Scientist: What are we looking at, and how far can the results be trusted?

Colleague: The target is a protein of the Dopa 4,5-dioxygenase family from Alphaproteobacteria, possibly one domain of it, and the binder is a 76-residue minibinder. Everything said here about structure or binding comes from a structure prediction model, and none of it has been tested in a laboratory.

Target: MACFSDYHAHVYFDPSETEEAGALCMRMRDELGVAMGRVHARPVGPHPRGSCQMTIPADRIGAAIAWMMENRGHFTIFCHGNSGNDLDDHTRHVMWLGDSEALNLAQFGSNQSKM

Starting binder, the first parent: SEEESKMLLDNLEVVREDIMEMAGNPEEGERFYKEMKRLHKEGKKKEQRKVFLDILKKYGEFIESDLASFILGILQ

The two are predicted to dock like this:
């Protein structure tokens, strides 16, 4: 039973790779019909590097995983389900294509830690 | 802290860009960012949170949810 309304896949990249990463995300958008967010050349929110968010409906996640496996090349992709709980979604409901990376999660949840 | 200040302002700049570019309201994006910077310098975190919540009511569809949650966490 699926407990996620949809999924995000965040393609991570270094600043010099911004154009190439953007092109990968546009291919995913166009070939799978999934929504593409902004291409952020710098870290935003919890993300450790430049990133671009793809939003993947639950009925497209299987095709999207296969597409990413075949096409991501050297790019790390952080994929997660969306349950409505930000911390769970970035810690438990996760899949990494490539080596995992440390996310900046201290700001999620009810308790704020000193940075 | 200086590190937390930079983190906040960098993320608010992205929100400015979302208002200006995605929502097509460059005047309000600029006003938002100037006001947030002023309130930040004055140490008025509660007011920053109120301003940001108002922005989310108006422009939330243009702002990625994890960015919004992250900023609200800083402004707690």
């Amino acid at each position: 039973m699926a407990c996620f309304s949809d999924y995000h896949a965040h393609v991570y990249f270094d600043p010099s790779e911004t154009e190439e990463a953007g092109a990968l995300c546009m291919r995913m958008r166009d070939e799978l019909g999934v929504a593409m967010g902004r291409v952020h050349a710098r870290p935003v929110g919890p993300h450790p590097r430049g990133s671009c968010q793809m939003t993947i409906p639950a009925d497209r996640i299987g095709a999207a995983i296969a597409w990413m496996m075949e096409n991501r090349g050297h790019f790390t992709i952080f994929c997660h389900g969306n349950s409505g709980n930000d911390l769970d979604d970035h810690t438990r409901h996760v899949m990494w294509l490539g080596d995992s990376e440390a996310l900046n999660l201290a700001q999620f949840g009810s308790n704020q830690s000193k940075m | 802290s200086e590190e937390e200040s930079k983190m906040l302002l960098d993320n608010l700049e992205v929100v400015r860009e979302d208002i200006m570019e995605m929502a097509g309201n460059p005047e309000e994006g600029e006003r938002f960012y100037k006001e947030m910077k002023r309130l930040h310098k004055e140490g008025k975190k509660k007011e920053q949170r109120k301003v940001f919540l108002d922005i989310l009511k108006k422009y939330g569809e243009f702002i990625e949810s994890d960015l919004a949650s992250f900023i609200l966490g800083i402004l707690q």

Scientist: The first candidate carries three swaps in the binder: E64->Y and Q76->M, both in loops, and D66->N at the start of helix 4. How does it do?

Colleague: Together they are predicted to be strongly deleterious, so the parent stays. In the parent, E64 lies against the target's Q53, while D66 sits against P46 and hydrogen-bonds to H47. Q76 has no lasting contact. The model can't place the new candidate on the target with any confidence, so its new contacts can't be read, and the three swaps can't be told apart.

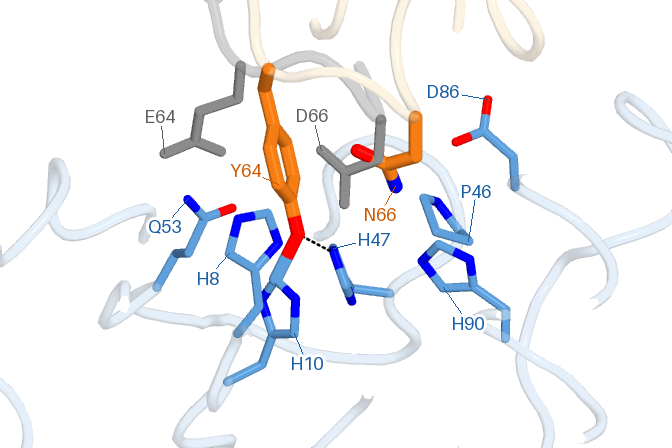
Binder swaps E64->Y and D66->N, with the old side chains in gray, the new ones in orange and target residues including P46, H47 and Q53 in blue. Dashes in these pictures mark polar contacts in a single prediction; the description keeps to bonds found in a majority of the models.

Scientist: Next, E21->G in helix 1, E64->K in the loop and L67->I in helix 4, all at once?

Colleague: That candidate is predicted to be strongly deleterious too, and the parent is kept. E21 makes a salt bridge with the target's R38, and glycine has no side chain to replace it. M22 next door also loses its contact with R38. The other two positions look tolerable on contacts alone: K64 still rests on Q53, and I67 reaches V44, where L67 only grazes G45. The lost salt bridge is a plausible cause, but the swaps came as a set.

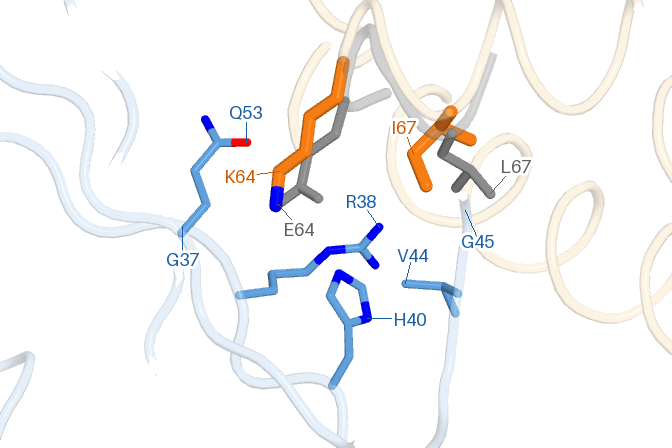
Binder swaps E64->K and L67->I, drawn with target residues including R38, V44, G45 and Q53.

Scientist: Now a single swap in helix 1, E13->D. It keeps the negative charge and shortens the side chain. Does that matter?

Colleague: It is predicted to be neutral, so the parent doesn't change. E13 forms a salt bridge with the target's R42, and D13 forms one as well. Probably the charge counts for more here than the extra length.

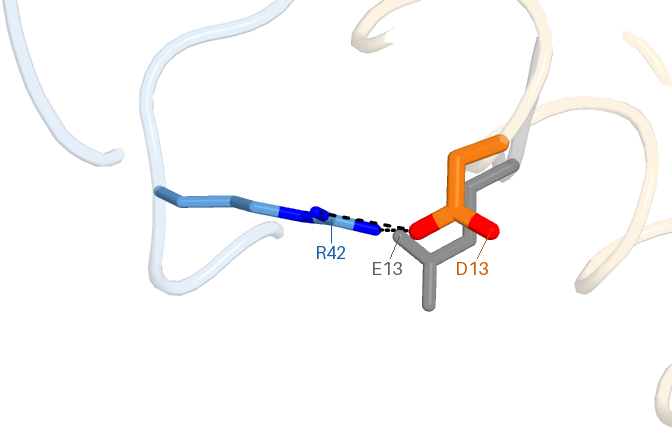
Binder swap E13->D beside the target's R42.

Scientist: Suppose E13->D comes back along with E64->Q and L67->M?

Colleague: This trio is predicted to be beneficial, and it becomes the new parent. D13 keeps its salt bridge with R42 and now lies against it as well, and V14 also reaches R42. Q64 stays on Q53, having given up its charge. M67 reaches V44, while L67 had little more than a brush with G45. Since E13->D alone changes nothing much, the gain probably needs Q64, M67 or both, though no candidate separates them.

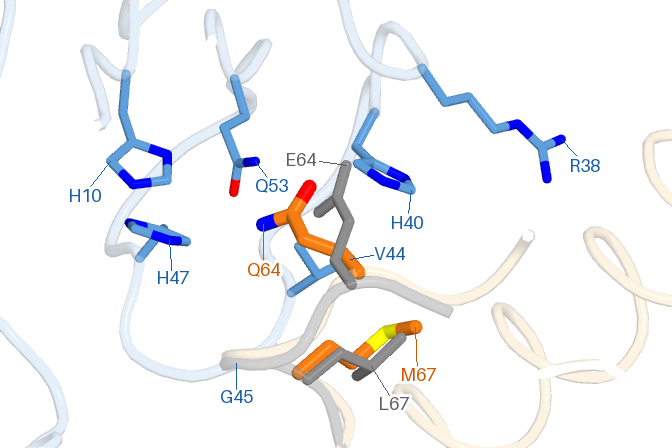
Binder swaps E64->Q and L67->M, drawn with target residues including V44, G45 and Q53.

Scientist: From that parent, take M7->F in helix 1, with F70->E and I74->L in helix 4.

Colleague: The set is predicted to be strongly deleterious, and the parent holds. F70 is in a crowded spot, touching the target's G45, P46, N104 and Q107, and I74 sits on Q107. M7 hardly meets the target at all. The model has no trustworthy placement for the new version. A charged glutamate in place of a large aromatic ring is a likely culprit, but the other two swaps can't be cleared.

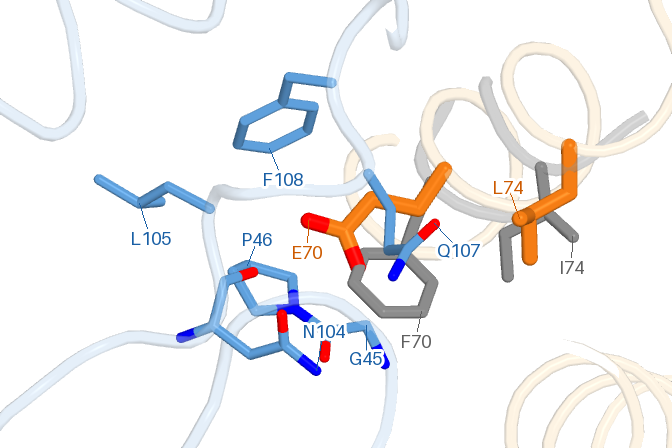
Binder swaps F70->E and I74->L, drawn with target residues including G45, P46, N104 and Q107.

Scientist: What if position 70 stays greasy but gets smaller? That candidate has F70->V, G73->K and I74->V, all in helix 4.

Colleague: It is also predicted to be strongly deleterious, so nothing is carried forward. V70 still touches G45, Q107 and F108 but loses P46 and N104, as might be expected of a smaller side chain. K73 settles on Q107 and F108, and V74 stays on Q107. Elsewhere, the binder's D66 ends up near the target's D86, negative beside negative, and Q64 leaves Q53. The damage can't be pinned on one swap.

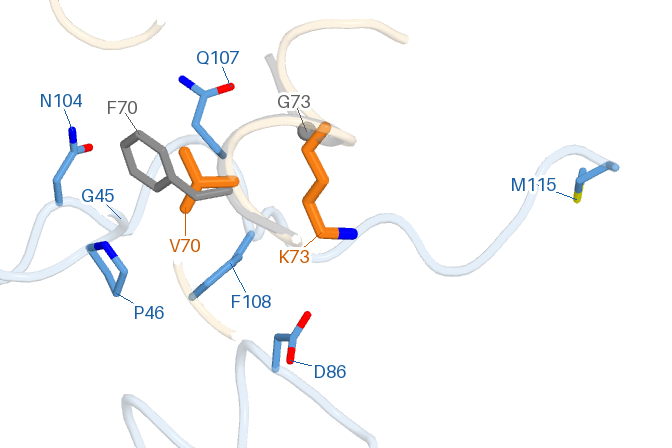
Binder swaps F70->V and G73->K, drawn with target residues including G45, P46, N104, Q107 and F108.

Scientist: Then a charge reversal in helix 1, E17->K, together with L72->Q and I74->S in helix 4?

Colleague: Again the prediction is strongly deleterious, and the parent remains. E17 makes salt bridges with the target's R38 and R42. K17 only skims R38, which fits a positive charge facing positive charges. Nearby, V14 loses both R42 and V44. S74 swaps the side-chain contact of I74 for a hydrogen bond from its own backbone to Q107, and position 72 has no lasting contact either way. Charge reversal is the simplest suspect, not a proven one.

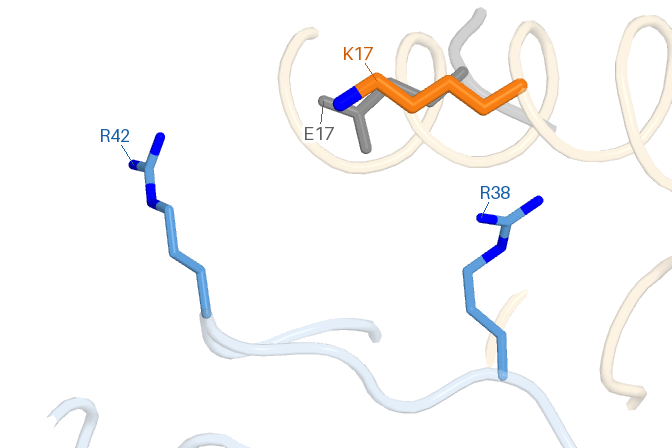
Binder swap E17->K, drawn with the target's R38 and R42.

Scientist: Now something that looks minor: Q76->T alone, in the loop at the very end of the binder.

Colleague: It is predicted to be strongly deleterious, and the parent stands. The contacts don't explain why. Q76 has no steady partner, T76 just grazes the target's N111, and D66 even picks up a hydrogen bond to H90.

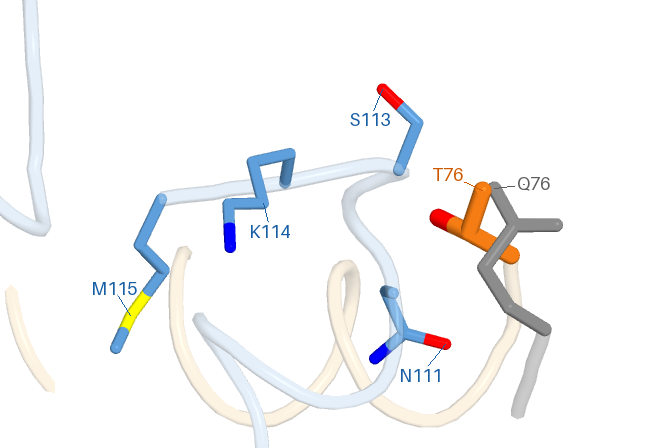
Binder swap Q76->T, drawn with the target's N111, S113, K114 and M115.

Scientist: Back to helix 1, with one swap: M22->E. A greasy residue becomes a charged one.

Colleague: That is predicted to be beneficial, and it becomes the new parent. M22 has no steady contact in the previous parent. E22 lies against the target's R38 and forms a salt bridge with it. As this is a single swap, the gain belongs to it, and the opposite charges are the likely reason.

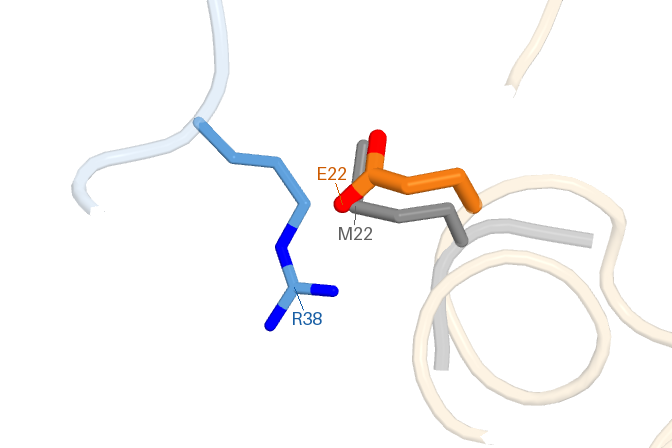
Binder swap M22->E beside the target's R38.

Scientist: With E22 in place, try D66->E. It has the same charge and is one carbon longer.

Colleague: Even so, it is predicted to be strongly deleterious, and the parent is unchanged. D66 sits against P46 and F108 and hydrogen-bonds to H47. E66 hydrogen-bonds to H8, H10, H47, H80 and H90, but it gives up P46 and F108, and Q64 comes off Q53. More hydrogen bonds don't mean a better prediction. The longer side chain may simply fit this spot less well.

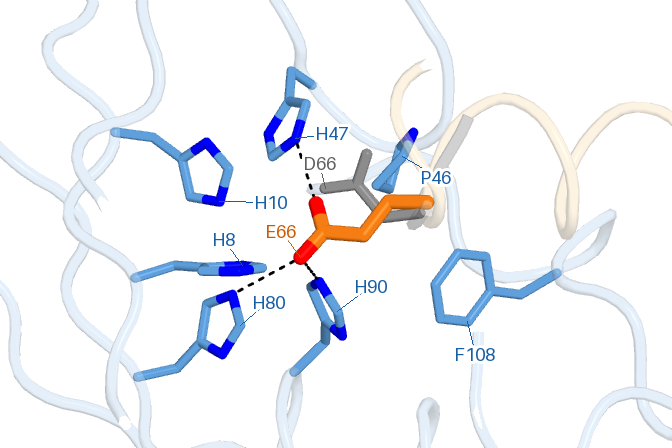
Binder swap D66->E, drawn with target residues including H8, H10, P46, H47, H80, H90 and F108.

Scientist: And an aromatic at the same place, D66->F?

Colleague: Also predicted to be strongly deleterious, and the parent is kept. No reliable placement comes out, so the new contacts are unknown. What is certain is that phenylalanine is bulky and its side chain can't make the hydrogen bond D66 has with H47.

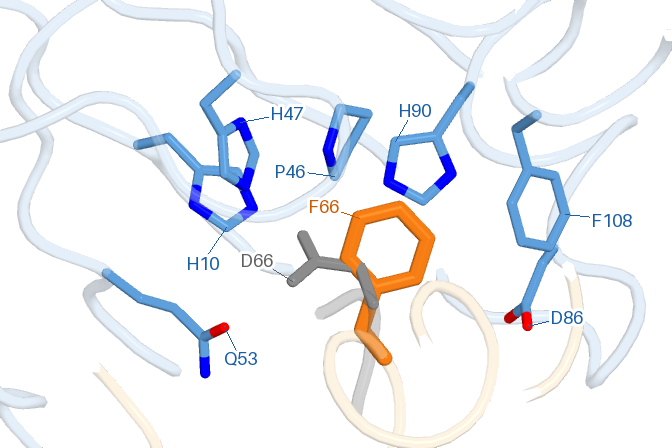
Binder swap D66->F, drawn with target residues including P46, H47, D86, H90 and F108.

Scientist: Next come N11->L and V14->S in helix 1, plus Q76->I in the end loop.

Colleague: The combination is predicted to be strongly deleterious, so the parent survives. N11's side chain hydrogen-bonds to the backbone of the target's G45, and V14 rests on R42 and V44. Q76 merely grazes S110. Leucine can't make that hydrogen bond, and serine offers less greasy surface, so both swaps remove something useful. The model can't place the result confidently, though, and can't say which swap costs most.

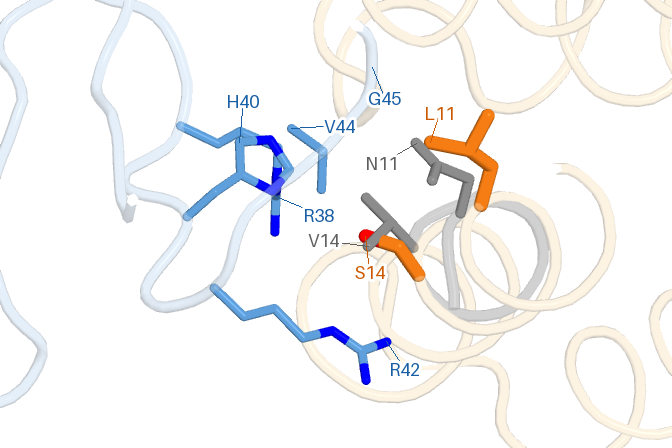
Binder swaps V14->S and N11->L, drawn with target residues including R42, V44 and G45.

Scientist: A small single swap in helix 4, then: G73->S.

Colleague: It is predicted to be strongly deleterious, and the parent stays in place. G73 only brushes Q107 and S110. S73 lies on Q107, and its backbone hydrogen-bonds to N111, so the local contacts actually grow. Q64 drops off Q53, which may be part of the cost, but the contacts don't really account for so large a fall.

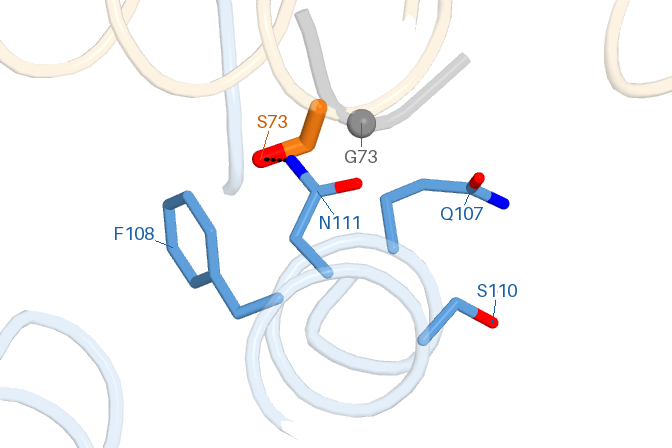
Binder swap G73->S, drawn with the target's Q107, F108, S110 and N111.

Scientist: Would asparagine do better there? This candidate has G73->N, Q76->R in the end loop, and R38->K in helix 2 of the binder, which is not the target's R38.

Colleague: The trio is predicted to be strongly deleterious, and the parent doesn't move. N73 rests on Q107, R76 loses the light touch on S110, and binder position 38 has no lasting contact before or after. Nothing in these contacts explains the size of the drop.

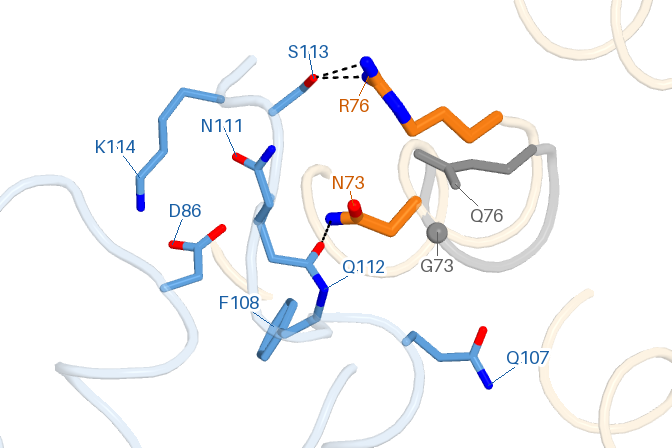
Binder swaps G73->N and Q76->R, drawn with target residues including Q107, F108, N111 and Q112.

Scientist: Now D10->F and D13->E in helix 1, with D66->T in helix 4?

Colleague: Together they are predicted to be strongly deleterious, so the parent is retained. F10 gains contact with R42, P43 and V44, where D10 hardly touched R42. E13 loses the steady salt bridge that D13 has with R42. T66 keeps P46 and reaches H90, but the hydrogen bond to H47 and the contact with F108 are gone. The new aromatic contacts evidently don't make up for the rest, whichever swap does the harm.

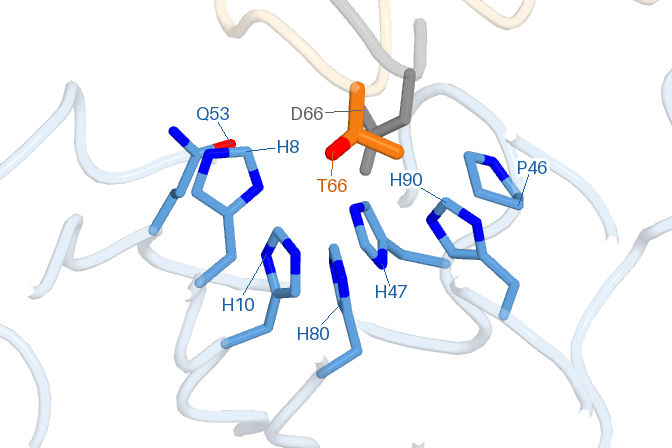
Binder swap D66->T, drawn with target residues including P46, H47, Q53 and H90.

Scientist: And Q64->N alone, the same amide on a shorter side chain?

Colleague: It is predicted to be strongly deleterious, and the parent is still the one with E22. Q64 lies against Q53, while N64 hydrogen-bonds to it instead. Perhaps the shorter side chain covers less of the target here, though the contacts show no clear loss.

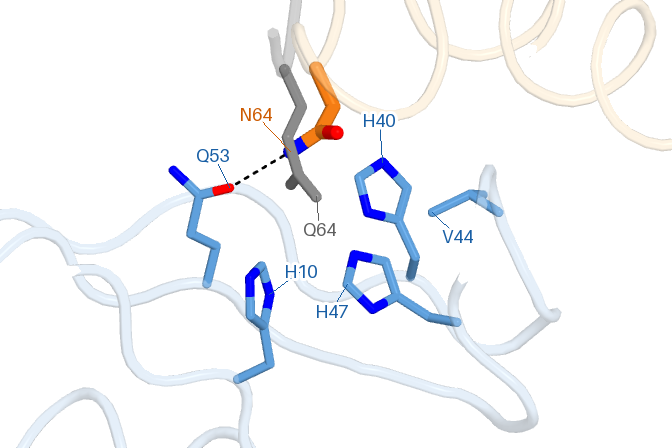
Binder swap Q64->N, drawn with target residues including V44, H47 and Q53.

Scientist: So which design comes out on top?

Colleague: The parent carrying D13, E22, Q64 and M67. It is predicted to be far better than the starting binder, with a confidently modelled interface.

Final binder: SEEESKMLLDNLDVVREDIMEEAGNPEEGERFYKEMKRLHKEGKKKEQRKVFLDILKKYGEFIQSDMASFILGILQ

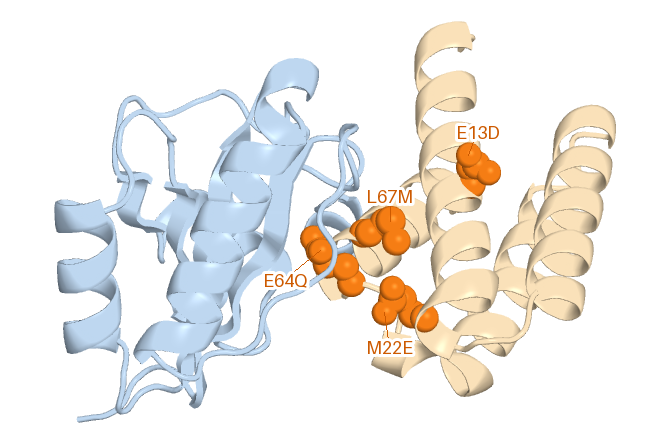
The whole final complex, with the target in pale blue, the binder in pale orange and the side chains that differ from the start as orange spheres.

Scientist: What does this target want from a binder?

Colleague: The predictions favor two surfaces. Helix 1 should present negative charge to the target's R38 and R42, through D13, E17, D18, E21 and E22. E22 has the clearest support, as it helps on its own. At 13, aspartate and glutamate look equivalent when swapped alone. Losing the charge at 21 or reversing it at 17 goes with strongly deleterious predictions, but only in mixed sets. N11 and V14 add a hydrogen bond to G45 and greasy contact with V44, and they too were only changed in company.

Helix 4 and the loop before it need closer fitting. Position 66 favors aspartate: glutamate and phenylalanine each fail alone, and asparagine and threonine fail in sets. Position 70 seems to want a large aromatic to fill the space around G45, P46, N104, Q107 and F108, and 74 a greasy side chain on Q107, though neither was tested alone. Glutamine suits 64, where asparagine alone fails. Methionine at 67 comes with a gain, but its share is unknown.

Scientist: And what should be avoided?

Colleague: Positive charge facing R38 and R42, and the assumption that more contacts mean a better binder. E66 and S73 both gain contacts and are still predicted to be strongly deleterious. G73 and Q76 are best left alone, even though the contacts don't show why.